# Designing a minibinder against a DUF971 domain-containing protein

## The target and its site

The target was a DUF971 domain-containing protein from a Chloroflexota bacterium; the sequence used may be one domain of it.

Target sequence: MVEIMWEDGAHTTYTGEQLRWACPCAECRGEAGLPGRLSRVKALSAEELRVQDVTLVGQYALQIAFESGHATGLYTFNYLRRHLMQ

The binder was a minibinder of 67 residues.

Starting design: GLNSSPLHVIIFALRPGGPPFSEEEVRRLAEEVARKYRDFEIEKVERFIDPEGWPFLFIKLRRRANQ

A model of the two together, with the target as the first chain:
């Protein structure tokens, strides 16, 4: 689980499931004109939803590795704030 | 299950354009996190300012082995 405590007192949490379904990599989201892999999948396994590691990349993003081996998503702090703060 | 995750990442964010986390704040927050998550061990602590000017404190926690 990833948790962010914002200066205004807001407290956001991101589960492995939320992160996996929102993976921003080209394979998962698709390219212009081409559907992503996740648009063709009805459900994901527990290993695909479970976070194995989180790595800080260049002080601008998190790389999130899932137990399935999927690790191609880079989640910028802007992306986390704008797309997963629900 | 999801409740037994081996990894927990906690990030503190200050307002954009403000000063970075001070050394005293880093120590205090890391100690508070360590006390709150006693089943976890702190693996990494890093403070930084992202490209949009947000001061962050990144704390990575890994669940201790059962021994």
């Amino acid at each position: 689980m990833v948790e962010i405590m914002w200066e205004d007192g807001a407290h956001t949490t991101y589960t492995g499931e939320q992160l996996r379904w929102a993976c921003p990599c080209a394979e998962c989201r698709g390219e212009a004109g081409l559907p992503g892999r996740l648009s063709r999948v009805k459900a994901l396994s527990a290993e695909e939803l479970r976070v194995q590691d989180v790595t800080l990349v260049g002080q601008y993003a998190l790389q999130i590795a899932f137990e399935s081996g999927h690790a191609t998503g880079l989640y910028t702090f802007n992306y986390l704030r704008r797309h997963l703060m629900q | 299950g999801l409740n037994s995750s081996p990894l927990h990442v906690i990030i503190f964010a200050l307002r954009p354009g403000g000063p970075p986390f001070s050394e005293e704040e880093v120590r205090r927050l890391a100690e508070e996190v360590a006390r709150k998550y006693r089943d976890f061990e702190i693996e990494k602590v890093e403070r930084f300012i992202d490209p949009e000017g947000w001061p962050f404190l990144f704390i990575k926690l890994r669940r201790r082995a059962n021994q």

All the structures here were modelled, and whether a mutation helped, hurt or changed nothing was also decided by computation, not by experiment.

The site centers on the target's first strand, M1 to W6, and the loop after it, which holds E7. Beside these lie Q52, D53, V54 and L56 on a neighboring strand, with F77 and N78 on a helix. The surface is mixed: I4, W6, L56, L62 and F77 offer apolar or aromatic contact, E3, E7 and D53 carry negative charge, and R50 and R81 carry positive charge.

In the starting design, the binder's first strand, L7 to A13, lay along the target's first strand and formed backbone hydrogen bonds with M1, E3, M5 and E7. The binder's other strands covered L56, F77 and D53.

## The D53 side and the paired strand

Trial 1 combined D50N, F58L and R62A. The binder's D50 sat only lightly against the target's Q59 and F77, F58 packed against L56 and L62, and R62 formed a salt bridge with D53. The trio is predicted to bind far worse, so the starting design stayed the best design so far. The model gave no dependable placement, so new contacts cannot be read. One plausible factor is R62A, since alanine has no charge to offer D53, but the three mutations were not separated.

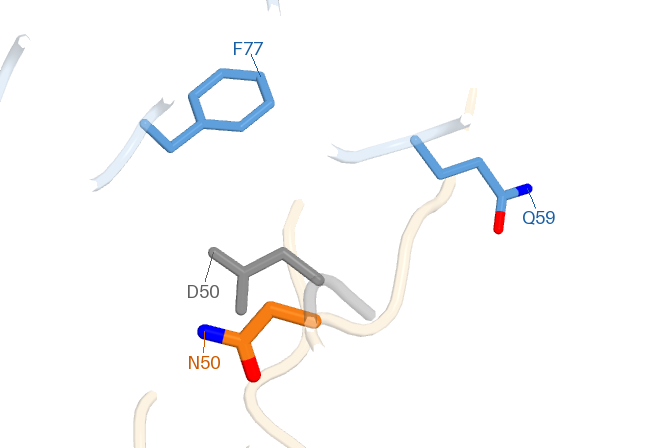
D50N laid onto the earlier design's pose, with the old side chain in gray, the new one in orange and the target's Q59 and F77 in blue. In every panel, a dashed line is a polar contact in that particular model; the text counts only contacts that most of the models share.

Trial 2 combined L7M, V9Y, F12I and E52H. L7 packed on the target's D53 and V54, V9 on V2 and V54, and both paired through their backbones with the first strand. F12 packed on M5, while E52 hydrogen-bonded to N78 and formed a salt bridge with R81. This set, too, is predicted to bind far worse and was dropped. Again the variant could not be placed reliably. E52H gave up a firm negative charge opposite R81, which may have contributed, though nothing isolates it.

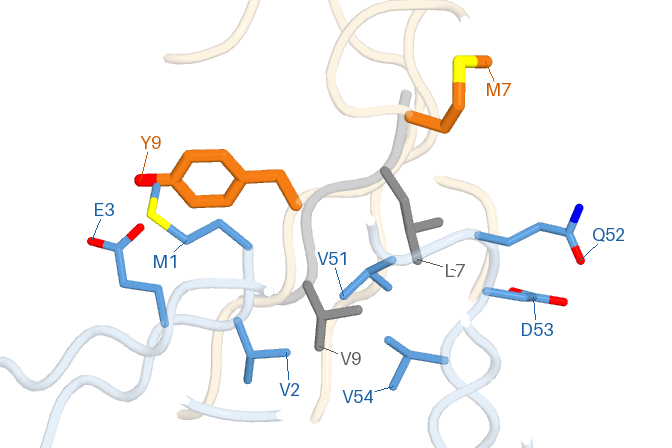
V9Y and L7M laid onto the earlier design's pose, near the target's M1, V2, E3, V51, Q52, D53 and V54.

## Around W6 and F77

Trial 3 paired F48L with F56Y. F48 packed on the target's L56, Q59 and F77, and F56 on W6 and F77. The pair is predicted to bind better, and it became the best design so far. L48 kept all of F48's contacts. Y56 still packed on F77, lost W6 and gained a hydrogen bond to R81. Tyrosine's hydroxyl, which phenylalanine lacks, probably helped by giving this mixed surface a polar partner, although F48L came with it.

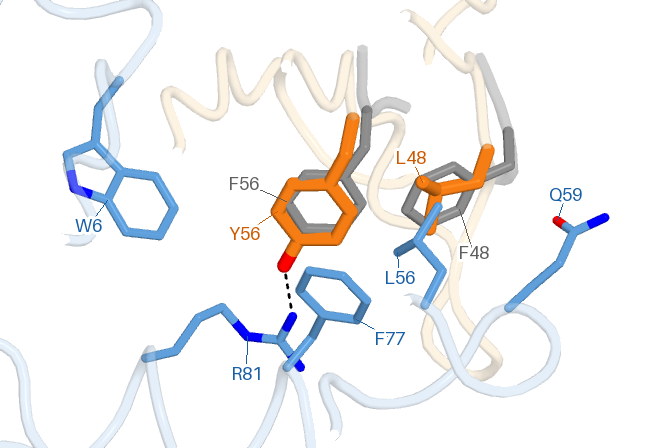
F48L and F56Y beside the target's W6, L56, Q59, F77 and R81.

Trial 4 made one mutation, A13F. A13 paired through its backbone with the target's M5 and E7, and its small side chain touched W6. On its own, the change is predicted to bind far worse, and A13 was kept. With no trustworthy pose, the contacts cannot say why; the much larger side chain may not have fitted this version of the binder.

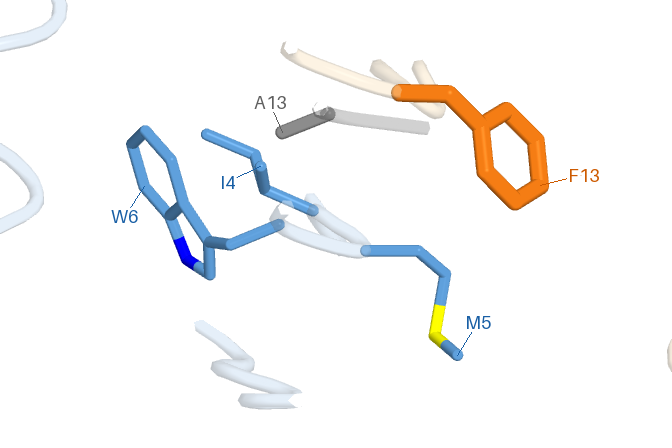
A13F laid onto the earlier design's pose, near the target's I4, M5 and W6.

Trial 5 combined N3P, H8I, F12Y and A13F. N3 had no steady contact with the target. H8 packed on M1 and E3 and hydrogen-bonded to E3, F12 packed on M5, and A13 was as described above. Together, the four are predicted to bind better, and all were carried forward. F13 now packed on I4, W6, E7 and F77, keeping its backbone pairing with M5 but not with E7. I8 and Y12 still packed on M1 and M5, and P3 came only slightly near R50. The aromatic ring at 13 probably gained from its apolar surroundings, but A13F had failed alone, so its companions must have mattered in some way that remains unresolved.

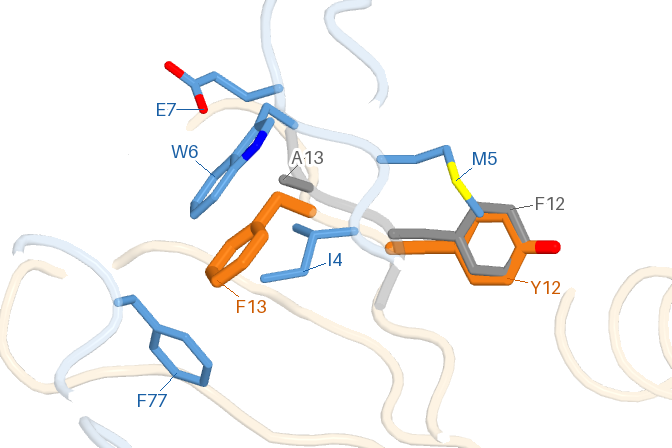
A13F and F12Y beside the target's I4, M5, W6, E7 and F77.

Trial 6 combined F13Y, L48Y, P51H and R62S. F13 held the contacts just described, L48 packed on L56 and Q59, and P51 on Y60. R62 formed a salt bridge with D53 and hydrogen-bonded to the backbone of Q52. The prediction was far worse binding, and the set was rejected. Positions 13, 48 and 51 kept their contacts, but S62 had no steady one. Serine cannot replace arginine's charge opposite D53, a likely part of the loss.

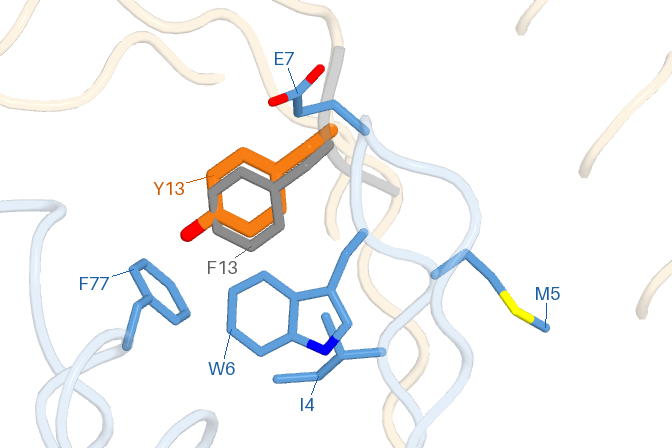
F13Y beside the target's I4, M5, W6, E7 and F77.

Trial 7 combined V9T, F13E and K60R. V9 paired with M1 and E3 and packed on V54; F13 packed on I4, W6, E7 and F77; K60 formed a salt bridge with D53 and hydrogen-bonded to the backbone of V54. The combination is predicted to bind far worse and went no further. T9 and R60 kept these contacts, whereas E13 kept only its backbone pairing with M5. The likeliest reason is that a negative side chain suits neither the apolar surface nor nearby E7, though the three were never tested apart.

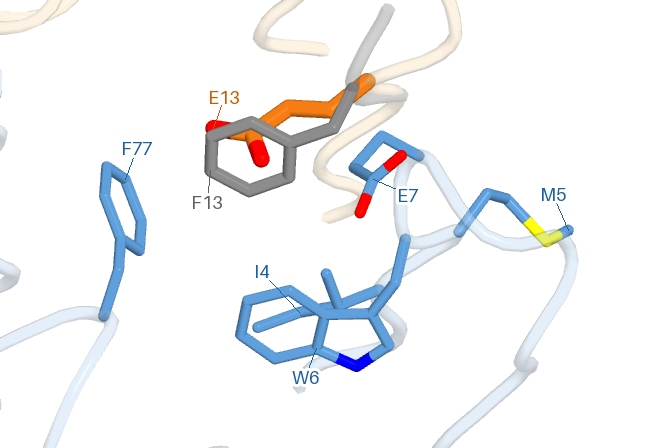
F13E beside the target's I4, M5, W6, E7 and F77.

Trial 8 tested F13W alone, in place of the phenylalanine that packed on I4, W6, E7 and F77. Tryptophan is predicted to bind worse here, so F13 stayed. W13 made the same contacts as F13, but the binder's R15 no longer packed on E7. The larger ring may crowd its neighbors, an inference the contacts support only weakly.

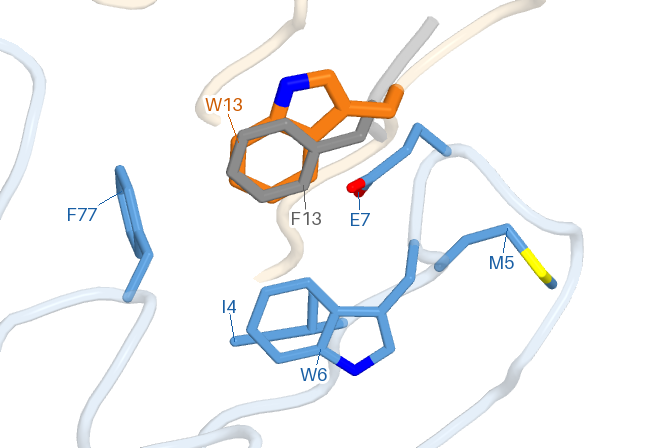
F13W beside the target's I4, M5, W6, E7 and F77.

Trial 9 paired F13A with R15S. F13 had its usual packing, and R15 packed on E7. The pair is predicted to bind worse and was not kept. A13 regained backbone pairing with E7 but packed only on W6, while S15 hydrogen-bonded to E7 through both backbone and side chain. The extra hydrogen bonds apparently did not repay the apolar contact lost with the phenylalanine ring, although R15S changed at the same time.

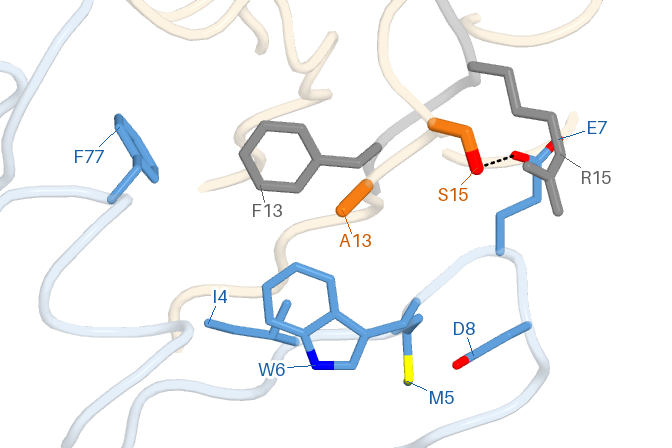
F13A and R15S beside the target's I4, M5, W6, E7, D8 and F77.

## The leading loop and the inner face of the strand

Trial 10 made the single mutation S5D, in the loop before the binder's first strand, where S5's side chain hydrogen-bonded to the backbone of M1. Aspartate is predicted to bind better, and D5 was carried forward. Yet D5 sat only loosely against M1, and the one gain was the binder's P6 packing on R50. The contacts do not explain the improvement.

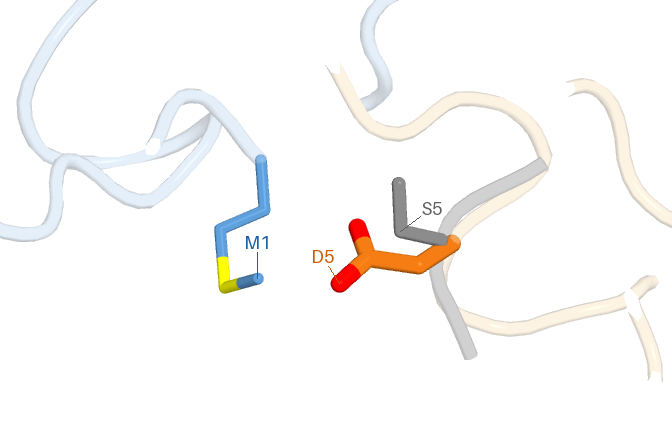
S5D beside the target's M1.

Trial 11 paired I10N with L14T. Both residues lay in the first strand but met the target only lightly, I10 at E3 and L14 at E7. The pair is predicted to bind far worse, leaving the best design so far unchanged. No reliable pose emerged. Since little target contact was at stake, the polar replacements may instead have disturbed the binder's own apolar interior.

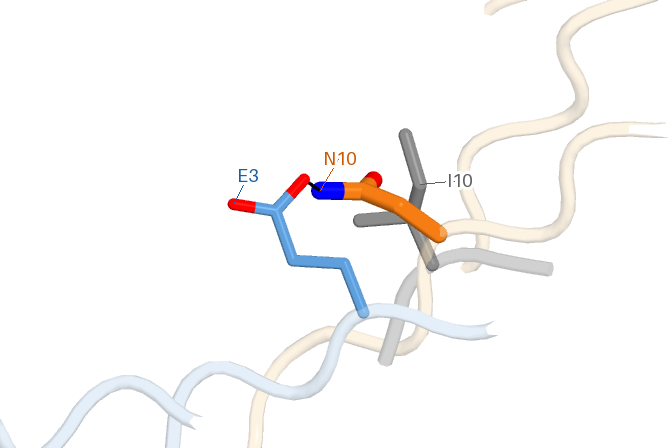
I10N beside the target's E3.

Trial 12 paired I11S with I49T. I11 paired through its backbone with E3 and M5 and packed on I4, L62 and F77; I49 merely grazed Q59. This pair is also predicted to bind far worse and was discarded. S11 kept only faint contact with E3 and M5, while T49 sat much as I49 had. Serine is too small and polar to replace isoleucine's apolar contact, which probably accounts for much of the drop.

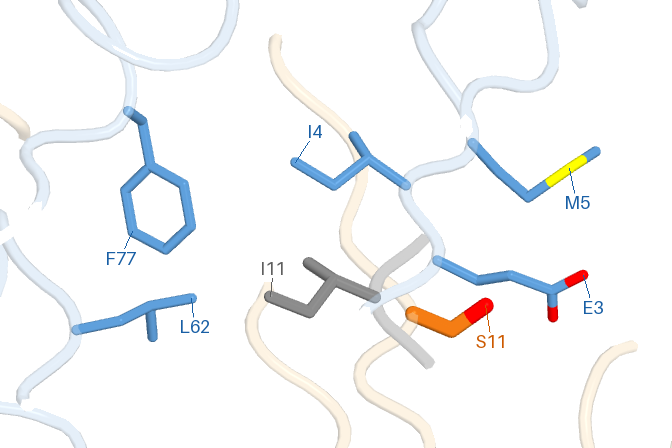
I11S beside the target's E3, I4, M5, L62 and F77.

## From Y56 to the loop at R50

Trial 13 combined S4P, K44R and Y56M. S4 lay lightly against R50, and K44 had no steady target contact. Y56 packed on L56, Q59 and F77 and hydrogen-bonded to the backbone of Q59. The set is predicted to bind far worse, so none of it was kept. M56 packed only on F77, and neither P4 nor R44 made steady contact. Methionine has no hydroxyl to replace the lost hydrogen bond, a probable contributor among the three.

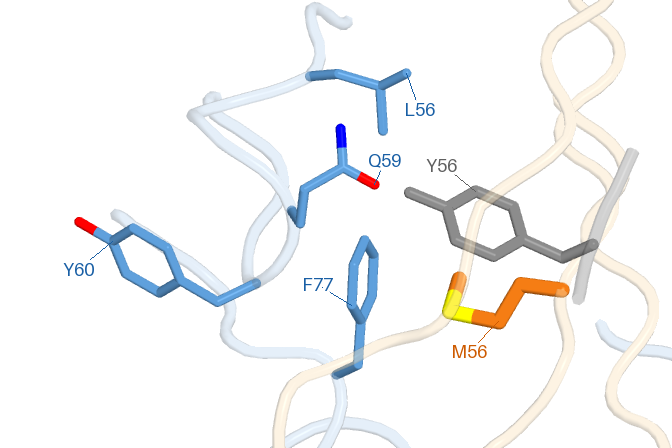
Y56M beside the target's L56, Q59, Y60 and F77.

Trial 14 combined P6D, L7V and W54Y. P6 packed on R50 and V51, L7 on D53 and V54 while pairing with M1, and W54 on E7. The trio is predicted to bind better and became the best design so far. D6 paired through its backbone with V51 and packed on Q52, despite lying near the like charge of E67. V7 kept L7's contacts and added Q52, Y54 still packed on E7, and D5 now hydrogen-bonded to the backbones of M1 and V51. The added polar contacts may have helped, but the three mutations cannot be ranked.

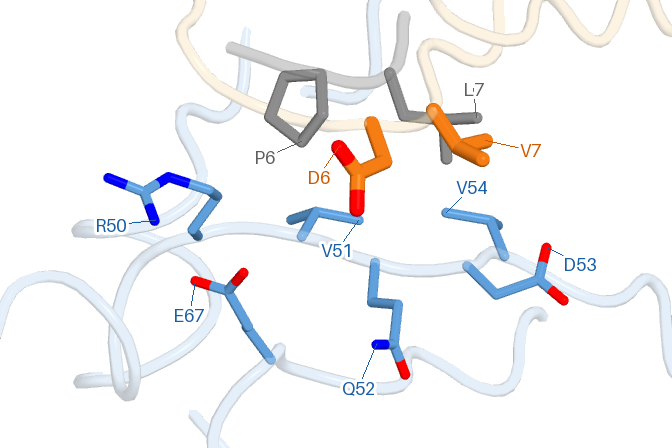
L7V and P6D beside the target's R50, V51, Q52, D53, V54 and E67.

Trial 15 paired F13Y with Y56R. F13 packed on I4, W6, E7 and F77, and Y56 packed on Q59 and F77 while hydrogen-bonding to the backbone of Q59. Binding is predicted to be far worse, and both residues were retained. Y13 lost F77, while R56 lost its packing on Q59 but kept the hydrogen bond. A hydroxyl at 13 may sit poorly against this largely apolar patch, though F13Y was never tried alone.

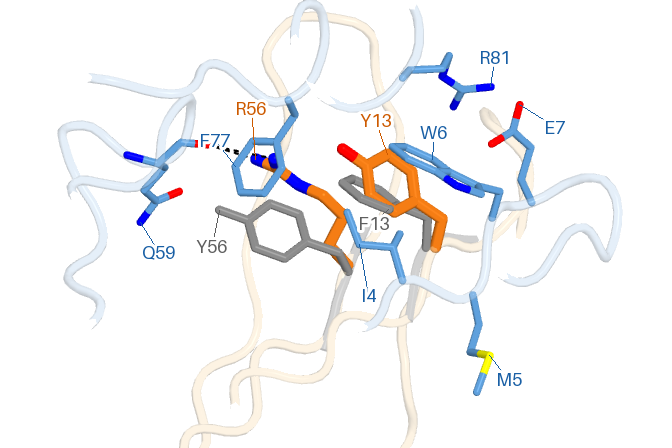
F13Y and Y56R beside the target's I4, M5, W6, E7, Q59, F77 and R81.

## The far edge and the loop near E67

Trial 16 combined I10Q, D50Y and E52F. I10 packed on E3, D50 lay lightly against Q59 and F77, and E52 against N78. The trio is predicted to bind worse and was set aside. Q10 added a hydrogen bond to E3, and Y50 packed on Y60 and F77, but F52 had no steady contact. The visible gains do not explain the result; an apolar ring left without a partner at 52 is one possible cost.

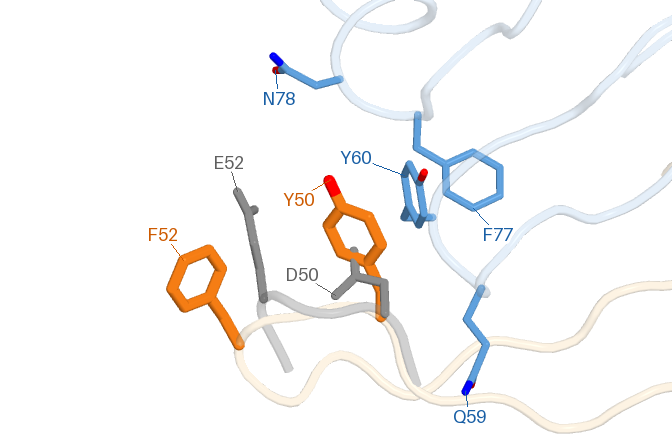
D50Y and E52F beside the target's Q59, Y60, F77 and N78.

Trial 17 combined D6I, D50H and K60H. D6 paired with V51 and packed on Q52, D50 lay lightly against Q59 and F77, and K60 formed a salt bridge with D53 and hydrogen-bonded to the backbone of V54. The set is predicted to bind about equally well, so the best design so far was not replaced. I6 kept only loose contacts, H50 packed on Y60 and F77, and H60 hydrogen-bonded to D53. Gains and losses may have balanced, but the contacts do not settle it.

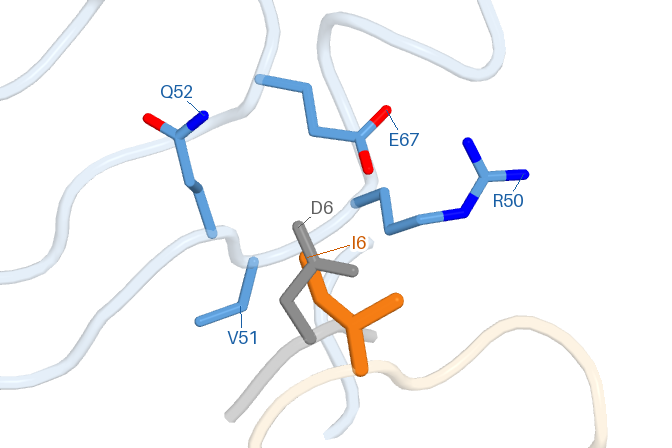
D6I beside the target's R50, V51, Q52 and E67.

Trial 18 tested D6N alone, at the same backbone-paired position near E67. It, too, is predicted to leave binding about the same, and D6 remained. N6 kept the pairing with V51 and the packing on Q52, added hydrogen bonds to Q52 and E67, and removed the like charge. Why this brought no predicted gain is unclear.

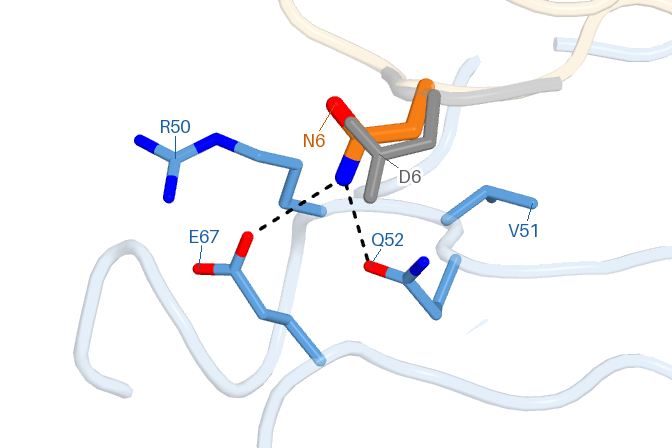
D6N beside the target's R50, V51, Q52 and E67.

## The complete interface

The best design overall was the one from trial 14, predicted to bind far better than the starting design. It carried N3P, S5D, P6D, L7V, H8I, F12Y, A13F, F48L, W54Y and F56Y.

Final design: GLPSDDVIVIIYFLRPGGPPFSEEEVRRLAEEVARKYRDFEIEKVERLIDPEGYPYLFIKLRRRANQ

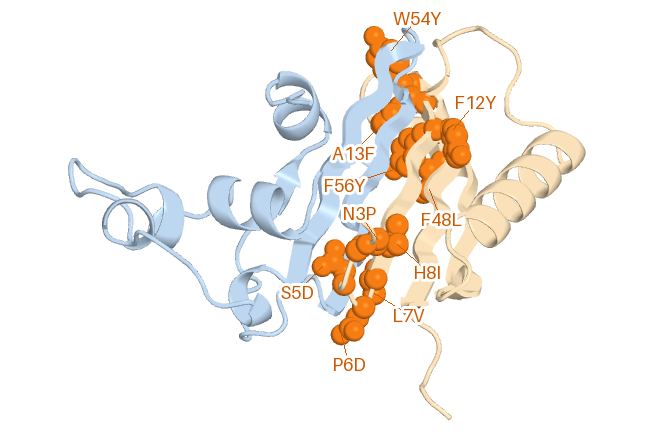
The whole final complex, with the target in pale blue, the binder in pale orange and the side chains that differ from the start as orange spheres.

## What this target wants from a binder

The predictions favor a binder strand paired along M1 to M5, with apolar side chains at 7, 9 and 11. V7 and V9 reach V54, and I11 meets I4, L62 and F77. Serine at 11 appeared in a pair that did far worse. Positions 10 and 14 are best kept apolar even though they touch the target little, a lesson drawn only from combined mutations.

Position 13 favors phenylalanine against I4, W6 and F77, but only in the right setting: A13F failed alone and succeeded with N3P, H8I and F12Y. Tryptophan did worse alone, alanine did worse alongside R15S, and tyrosine and glutamate appeared only in sets that did far worse.

At 56, tyrosine is favored for combining an aromatic ring near F77 with a hydrogen bond to the backbone of Q59; methionine and arginine came in losing sets. Opposite D53, a positive side chain at 62 looks worth keeping, since both sets that removed it did far worse. Position 60 is less certain, as histidine there came in a set with no predicted change.

In the leading loop, aspartate at 5 is favored by a trial of its own, while position 6 seems tolerant of aspartate, asparagine and perhaps isoleucine. The main things to avoid are negative charge or excess bulk at 13, polar side chains at 10, 11 and 14, and loss of the positive charge at 62.